# Reading a minibinder interface on the molybdopterin synthase sulfur carrier subunit

The surface this binder covers is a stretch of strands and loops on the molybdopterin synthase sulfur carrier subunit from Neoptera. It mixes hydrophobic side chains with acidic and basic ones, and the 90-residue minibinder lays its third and fourth helices across it. The structures and binding outcomes here are all predictions, with no experimental affinity data behind them.

The target sequence: MADISAVEIQVLFFAKARELCGKKESQLLIPSATSYDNLLDEIVQKFSLEPIRDNLILAINEEYATSESEVHLKEGDQVAVIPPLSGG

The starting binder: MSYREEVERLIREVRAARDPAEKRRRIERLTDYMEDYLRRRIRDPGVSAEMRTRYRYLLRVSEVLGAEADDARQSNRLLDIIGRQHKKVQ

Co-folded model of the target and the binder:
């Protein structure tokens, strides 16, 4: 039996993140249970966000996530990539 | 009026704007208010680590909202984030 628990989430990009990946939004297929760090790494790798990787914050369904949390995702969940700003 | 009440009022004013230039001005009022309050709270040594993290998060979202102020779809998404999160601020 295939061990598939993947869901498709919507990823939202703002400011520097949007500029780097060239999109306001996209999709990502990811295990429904994953770690914050794995979710971040998958997003960075797929959308070429390496320049801001260490300063990103992810908001999952409008709530920021802590780095030590297990993340539980459902089909169609929204993950916002909140980048640093040059002045901040 | 409390921080939460003022942010809620300012968000309602942003959402009620019907002209892009007016919306941008109202966004600036919201972000100016939030940034002034949140920067002071982040520097307060009496604030817990958890609350300081939340203040930094909201400050970041406020700054990004300012950068996206001319894009209605993007700014509305950021307003939704602020609207959910500001209620967790003391």
């Amino acid at each position: 039996m295939a061990d598939i628990s993947a869901v498709e989430i919507q990823v939202l990009f703002f400011a520097k993140a949007r500029e780097l990946c060239g999109k306001k939004e996209s999709q990502l297929l990811i295990p429904s249970a994953t770690s914050y760090d794995n979710l971040l790494d998958e997003i960075v790798q797929k959308f070429s966000l390496e320049p801001i990787r260490d300063n990103l914050i992810l908001a999952i369904n409008e709530e920021y996530a802590t780095s030590e949390s297990e993340v539980h995702l459902k089909e169609g969940d929204q993950v916002a990539v909140i980048p640093p700003l040059s002045g901040g | 009026m409390s921080y939460r009440e003022e942010v809620e009022r300012l968000i309602r004013e942003v959402r009620a704007a019907r002209d892009p230039a007016e919306k941008r001005r109202r966004i600036e009022r919201l972000t100016d208010y939030m940034e002034d309050y949140l920067r002071r709270r982040i520097r307060d040594p009496g604030v817990s680590a958890e609350m300081r993290t939340r203040y930094r998060y909201l400050l970041r979202v406020s700054e990004v909202l300012g950068a996206e102020a001319d894009d209605a779809r993007q700014s509305n998404r950021l307003l939704d984030i602020i609207g959910r999160q500001h209620k967790k601020v003391q």

Each step mutates the binder and compares it with the parent sequence, meaning the best design so far.

1. What happens to binding when the binder carries R73V and Q74R? It probably deteriorates sharply. In helix 4, R73 forms a salt bridge with the target's E25, whereas valine makes no steady contact. R74 keeps the glutamine's hydrogen bond to the backbone of target F13, but brings a positive charge close to the target's R18 and K24. Lost attraction and new repulsion could both contribute, and the starting binder remains the parent.

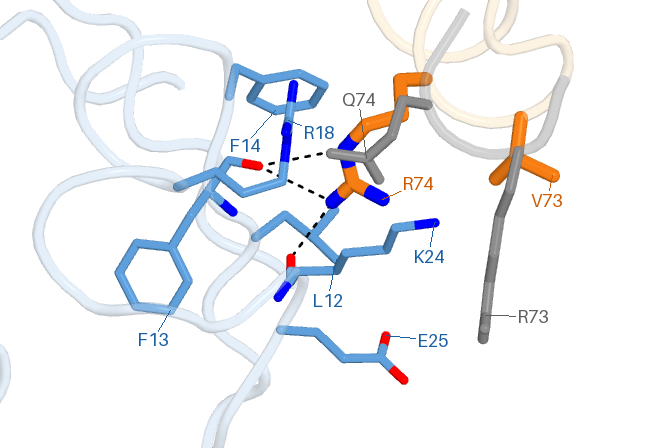
Q74R and R73V near target F13, F14, R18, K24 and E25, with old side chains in gray, new ones in orange and target residues in blue. Only one of the repeated predictions is pictured each time, with dashes for its possible hydrogen bonds; the text goes by what most predictions agree on, which may be fewer bonds.

2. What is the expected outcome of T53E and Y57F? Probably improved binding. In helix 3, T53 rests against the target's Y64, which the glutamate only grazes. F57 sits on target I57, A59 and Y64 just as the tyrosine does. A ring without a hydroxyl may suit that greasy patch, though the contacts do not reveal which mutation helps. Both are carried forward.

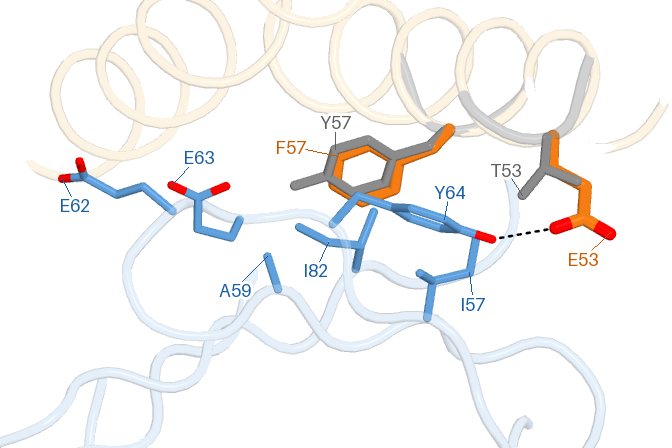
Y57F and T53E beside target I57, A59 and Y64.

3. Is the binder worse after E68Q and D71E? Yes, it is predicted to bind far worse. Q68, in helix 3, still touches target F14 and hydrogen-bonds to the A15 backbone, but lacks the glutamate's salt bridge to R18. In the following loop, the longer E71 reaches target R18 while keeping its bridge to K24. Binder V64 also slips off F14. An acid at 71 apparently cannot stand in for one at 68, although the two mutations are not tested separately.

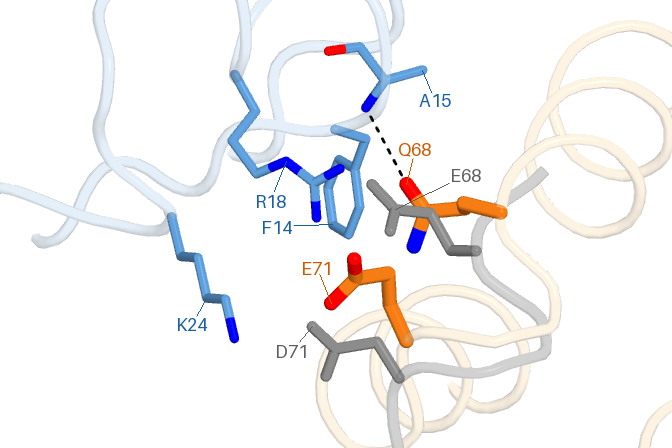
E68Q and D71E with target F14, A15, R18 and K24.

4. Do E63S and L78Y give the target a stronger partner? No, a much weaker one is expected. In the parent, the binder's E63 lies against target L85, and L78 in helix 4 against target F14. The variant has no reliable docked structure, so its contacts cannot be read. One possibility is that the bulky, polar-tipped tyrosine does not fit where leucine does.

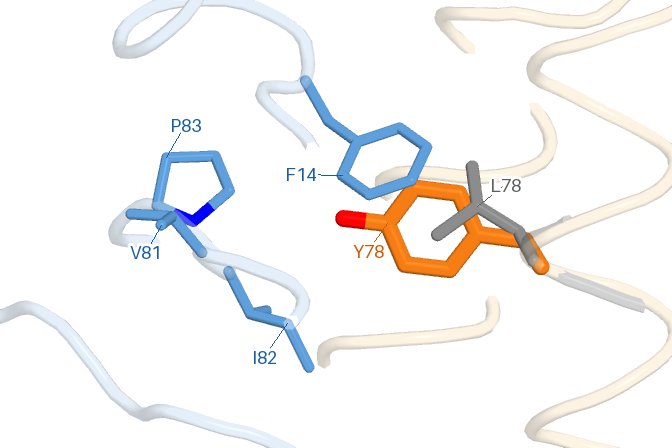
L78Y near target F14, I82 and P83.

5. Are E63Q and Q74R beneficial, detrimental or neutral? Detrimental, by prediction. The binder's Q63 keeps the contact with target L85. R74 again sits near the target's positive R18 and K24, and this time loses the hydrogen bond to the F13 backbone. Binder R77 also gives up its salt bridge to target E25. Both setbacks involving Q74R suggest that this basic corner is a poor home for arginine.

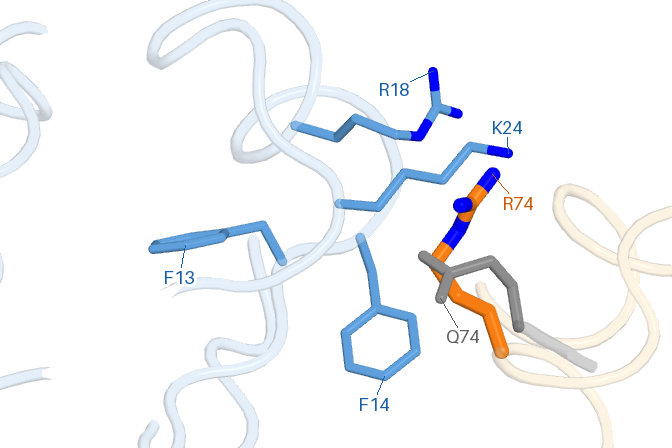
Q74R among target F13, F14, R18 and K24.

6. How does binding respond to R60M and R77M? It probably deteriorates. R60, in helix 3, hydrogen-bonds to the backbone of target N55 and lies along I57, I82, P83 and P84; methionine keeps only the isoleucines. M77 still covers target L12 and F14 but cannot pair with E25. Methionine mimics arginine's greasy stalk without its charged tip, and the tip seems to matter in at least one of these places.

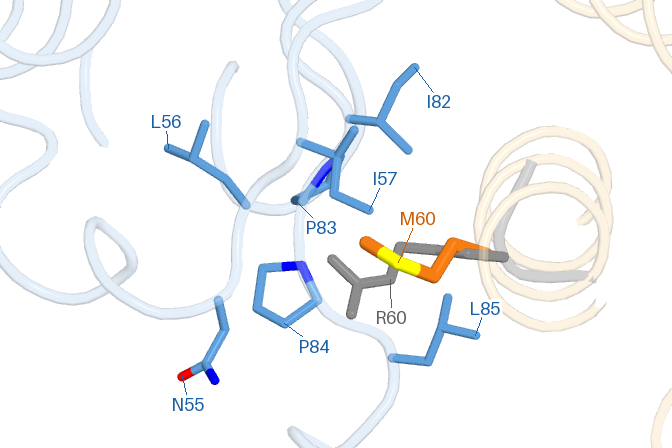
R60M with target N55, I57, I82, P83 and P84.

7. What should we expect from E8A and D80G? Probably improved binding. Position 8, in helix 1, makes no steady target contact with either side chain. D80, in helix 4, presses a negative charge against the target's E62, which glycine hardly touches. Relief of that repulsion is a plausible explanation, though an indirect effect of E8A cannot be excluded. Both mutations join the parent sequence.

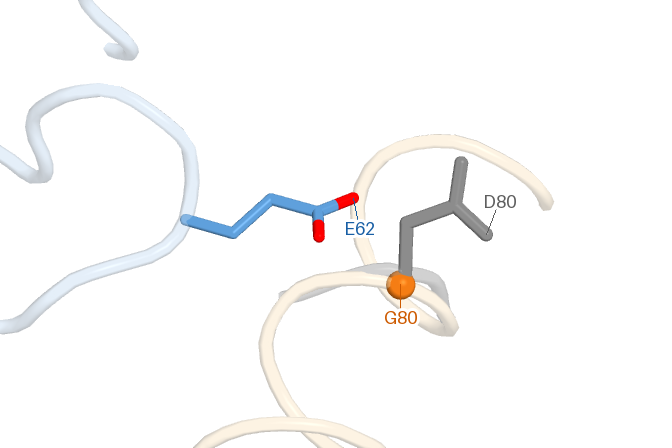
D80G next to target E62.

8. Does the binder fare worse with L78H and R84G? Yes, far worse in the prediction. Histidine puts a polar ring where L78 meets target F14. Glycine removes the salt bridges from R84 to the target's E62 and E63, and may also loosen helix 4, which already has a glycine at 80. No dependable binding pose emerges, so the damage cannot be assigned to either mutation.

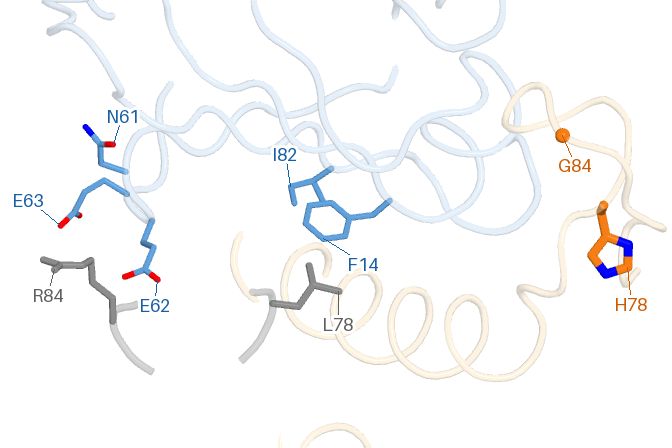
R84G and L78H, with the variant laid onto the earlier design's pose, near target F14, E62 and E63.

9. Would E50R and R54L make a stronger partner for the target? No, probably an equivalent one. Position 50 makes no steady contact before or after its charge is reversed. R54 only brushes target Y64 in the current parent, and leucine has no lasting contact. This part of helix 3 seems peripheral, and the parent is unchanged.

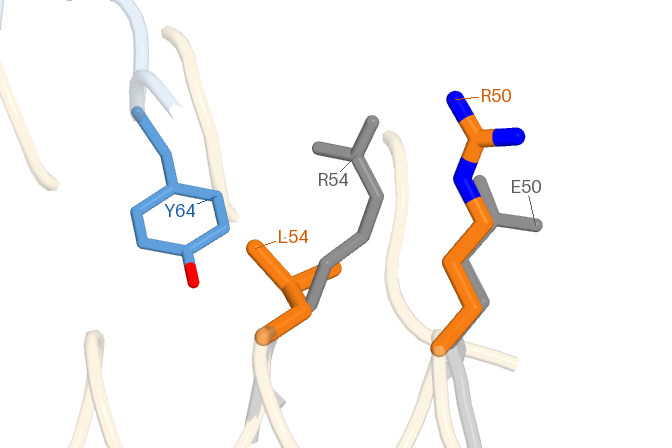
R54L and E50R near target Y64.

10. Do F57M and I81D help, hurt or make no difference? They are predicted to hurt badly. M57 keeps target Y64 but loses the ring's contacts with I57 and A59. In helix 4, I81 rests on the target's E62. Aspartate there gains a hydrogen bond to target Y64, but sets one negative charge beside another. Thinner hydrophobic packing and repulsion are both likely costs, and binder R77 loses its bridge to target E25 too.

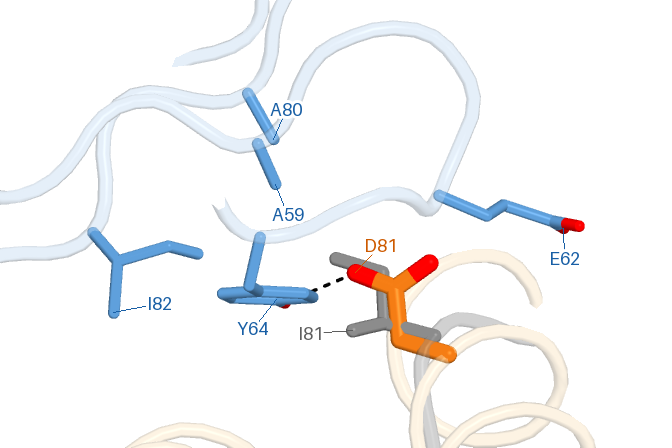
I81D with target A59, E62 and Y64.

11. What becomes of binding with F57Y and Q74L? It probably deteriorates sharply. The restored tyrosine touches target I57, Y64 and I82 but leaves A59. L74 lies against target F14, R18 and K24, yet cannot make glutamine's hydrogen bond to the F13 backbone, and the bridge from binder R77 to target E25 disappears again. Since the starting binder accommodates Y57, suspicion leans toward Q74L, without proof.

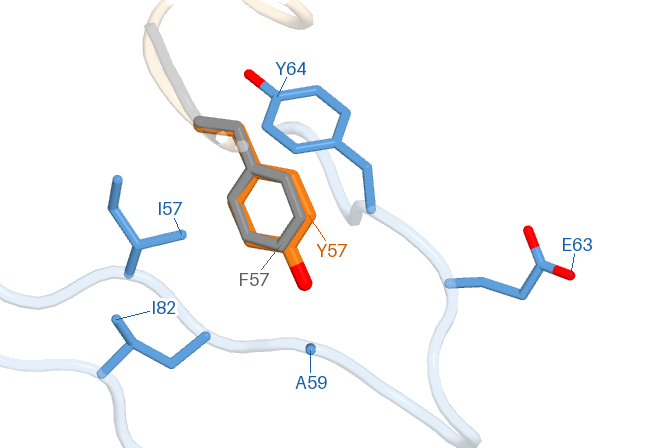
F57Y beside target I57, A59, Y64 and I82.

12. What outcome is expected for E53L and D71L? Probably unchanged binding. In this parent E53 hydrogen-bonds to target Y64, which leucine barely reaches. L71 trades the salt bridge with target K24 for packing against R18, while binder Q74 picks up a hydrogen bond to the K24 backbone. Both lost polar contacts look dispensable or easily offset. The parent stays.

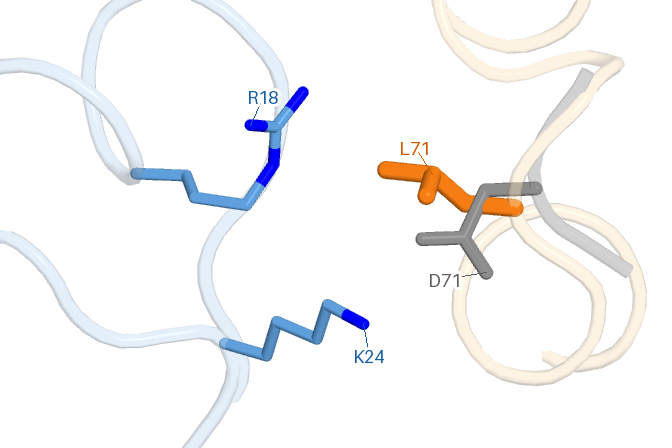
D71L with target R18 and K24.

13. Is this a poorer binder after R73F and L78Y? Yes, it is modelled as far poorer. Phenylalanine cannot form R73's salt bridge with target E25, and tyrosine again replaces the leucine on target F14. The complex cannot be placed with confidence. That is now true of every variant with a ring at 78, whatever the accompanying mutation, which suggests that the position needs leucine's shape or nonpolar character.

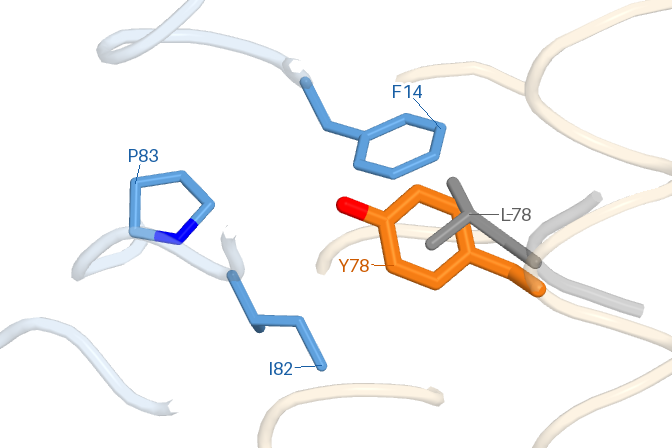
L78Y alongside target F14, I82 and P83.

14. Does the target get a stronger partner from R60N and A67L? No, probably a weaker one. The parent's R60 hydrogen-bonds to the backbone of target N55, I82 and P83. The shorter asparagine abandons that network and the packing around it, and contacts target L85 instead. At 67, further along helix 3, leucine only grazes target A15, much as alanine does. The loss of arginine's reach is the likelier cause.

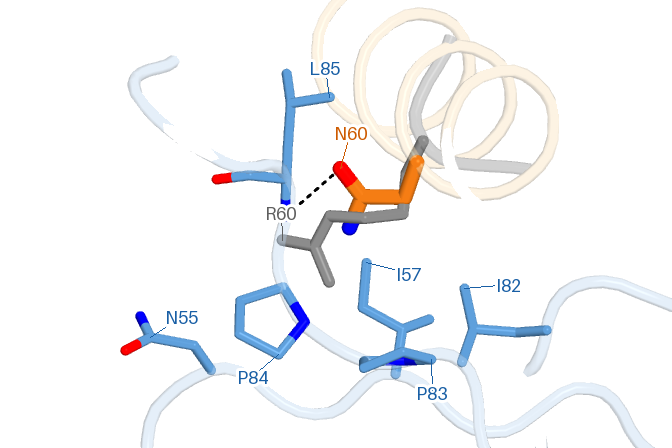
R60N with target N55, I57, I82, P83, P84 and L85.

15. Are D19S and G80S a gain, a loss or neutral? Neutral, according to the prediction. Position 19 lies in a loop and has no steady target contact either way. S80 adds a hydrogen bond to the target's E62, with no apparent benefit over glycine. This fits the idea that position 80 mainly needs to be free of negative charge. Neither mutation is kept.

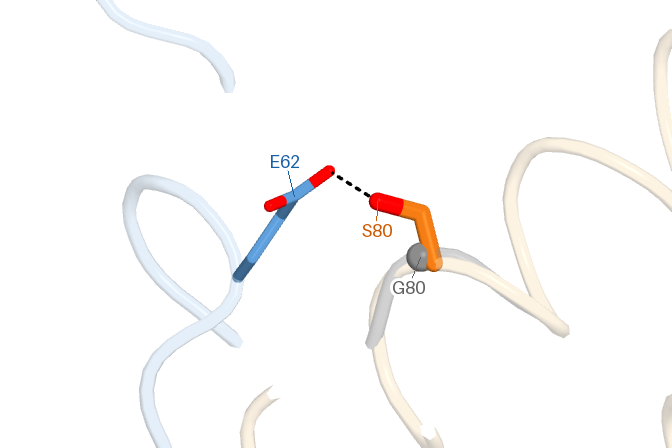
G80S next to target E62.

16. What happens when the binder carries E53I and R77Y? Binding probably deteriorates. I53 swaps a hydrogen bond to target Y64 for packing against it. Y77 keeps target L12 and F14 and adds Q78 and A80, but loses the salt bridge to E25. Because a similar hydrophobic swap at 53 appears tolerated in step 12, the inference is that broader packing at 77 does not repay the missing charge.

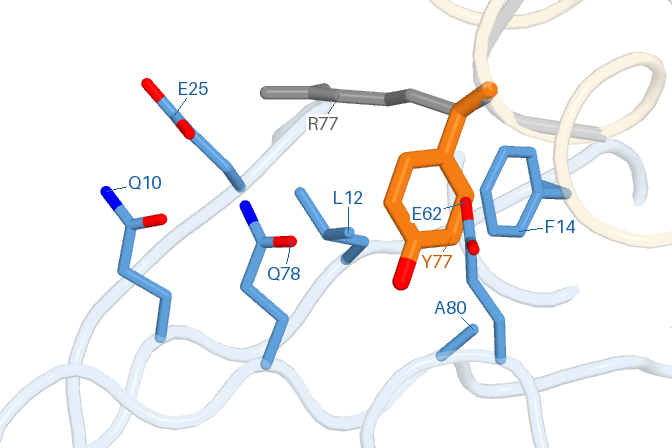
R77Y with target L12, F14, E25, Q78 and A80.

17. What is the likely result of E68Y and I81V? Greatly diminished binding is predicted. Tyrosine replaces the glutamate that touches target F14, hydrogen-bonds to the A15 backbone and pairs with R18. Valine shortens the side chain resting on target E62. The variant yields no trustworthy pose to inspect, but E68Y is the more drastic change, and it echoes the loss of this acid in step 3.

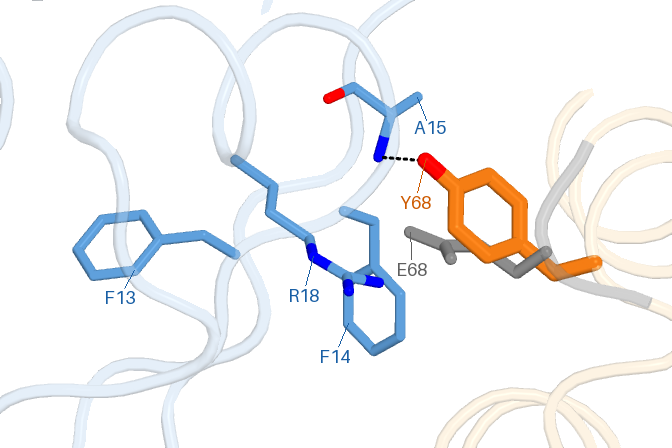
E68Y near target F14, A15 and R18.

18. Is the binder worse off with E53S and R60W? Yes, it is expected to bind worse. S53 touches target Y64 without the glutamate's hydrogen bond. W60 covers target N55, I57, I82, P83 and P84 and still hydrogen-bonds to the P83 backbone, but the bonds to N55 and I82 are gone. As with methionine and asparagine, the replacement seems unable to match arginine's combination of length and hydrogen-bond donors.

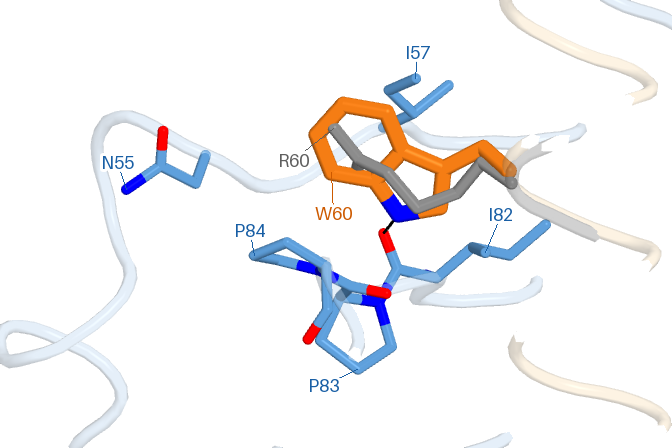
R60W with target N55, I57, I82, P83 and P84.

The best design overall is the parent sequence from step 7, which carries E8A, T53E, Y57F and D80G. It is predicted to bind better than the starting binder, with a confidently modelled interface.

The final sequence: MSYREEVARLIREVRAARDPAEKRRRIERLTDYMEDYLRRRIRDPGVSAEMRERYRFLLRVSEVLGAEADDARQSNRLLGIIGRQHKKVQ

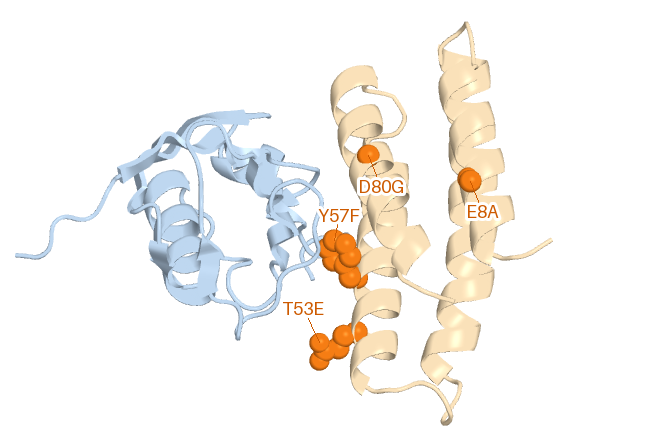
The whole final complex, with the target in pale blue, the binder in pale orange and the side chains that differ from the start as orange spheres.

So what does this target want? Since the mutations come in pairs, preferences at single positions remain inferences. The predictions favor hydrophobic cover on two patches: binder F57 on target I57, A59 and Y64, and binder V64 and L78 on target F14. They also favor arginine at 60, to hydrogen-bond to the target's backbone while lying along its isoleucines and prolines, and glutamine at 74, to reach the F13 backbone without adding charge.

Around those contacts, the predictions favor matching the target's charges. Binder E68 faces target R18, binder R73 and R77 face target E25, and binder R84 and K88 meet the acidic loop holding target E62 and E63. Next to that loop, position 80 does well with glycine or serine, and position 81 with its isoleucine. Binder positions 19, 50, 53, 54 and 71 appear more forgiving.

The predictions argue against acids at 80 or 81, arginine or leucine at 74, and rings at 78. They also discourage trading the charged side chains at 60, 68 or 77 for neutral ones, even where the replacement keeps or extends the packing.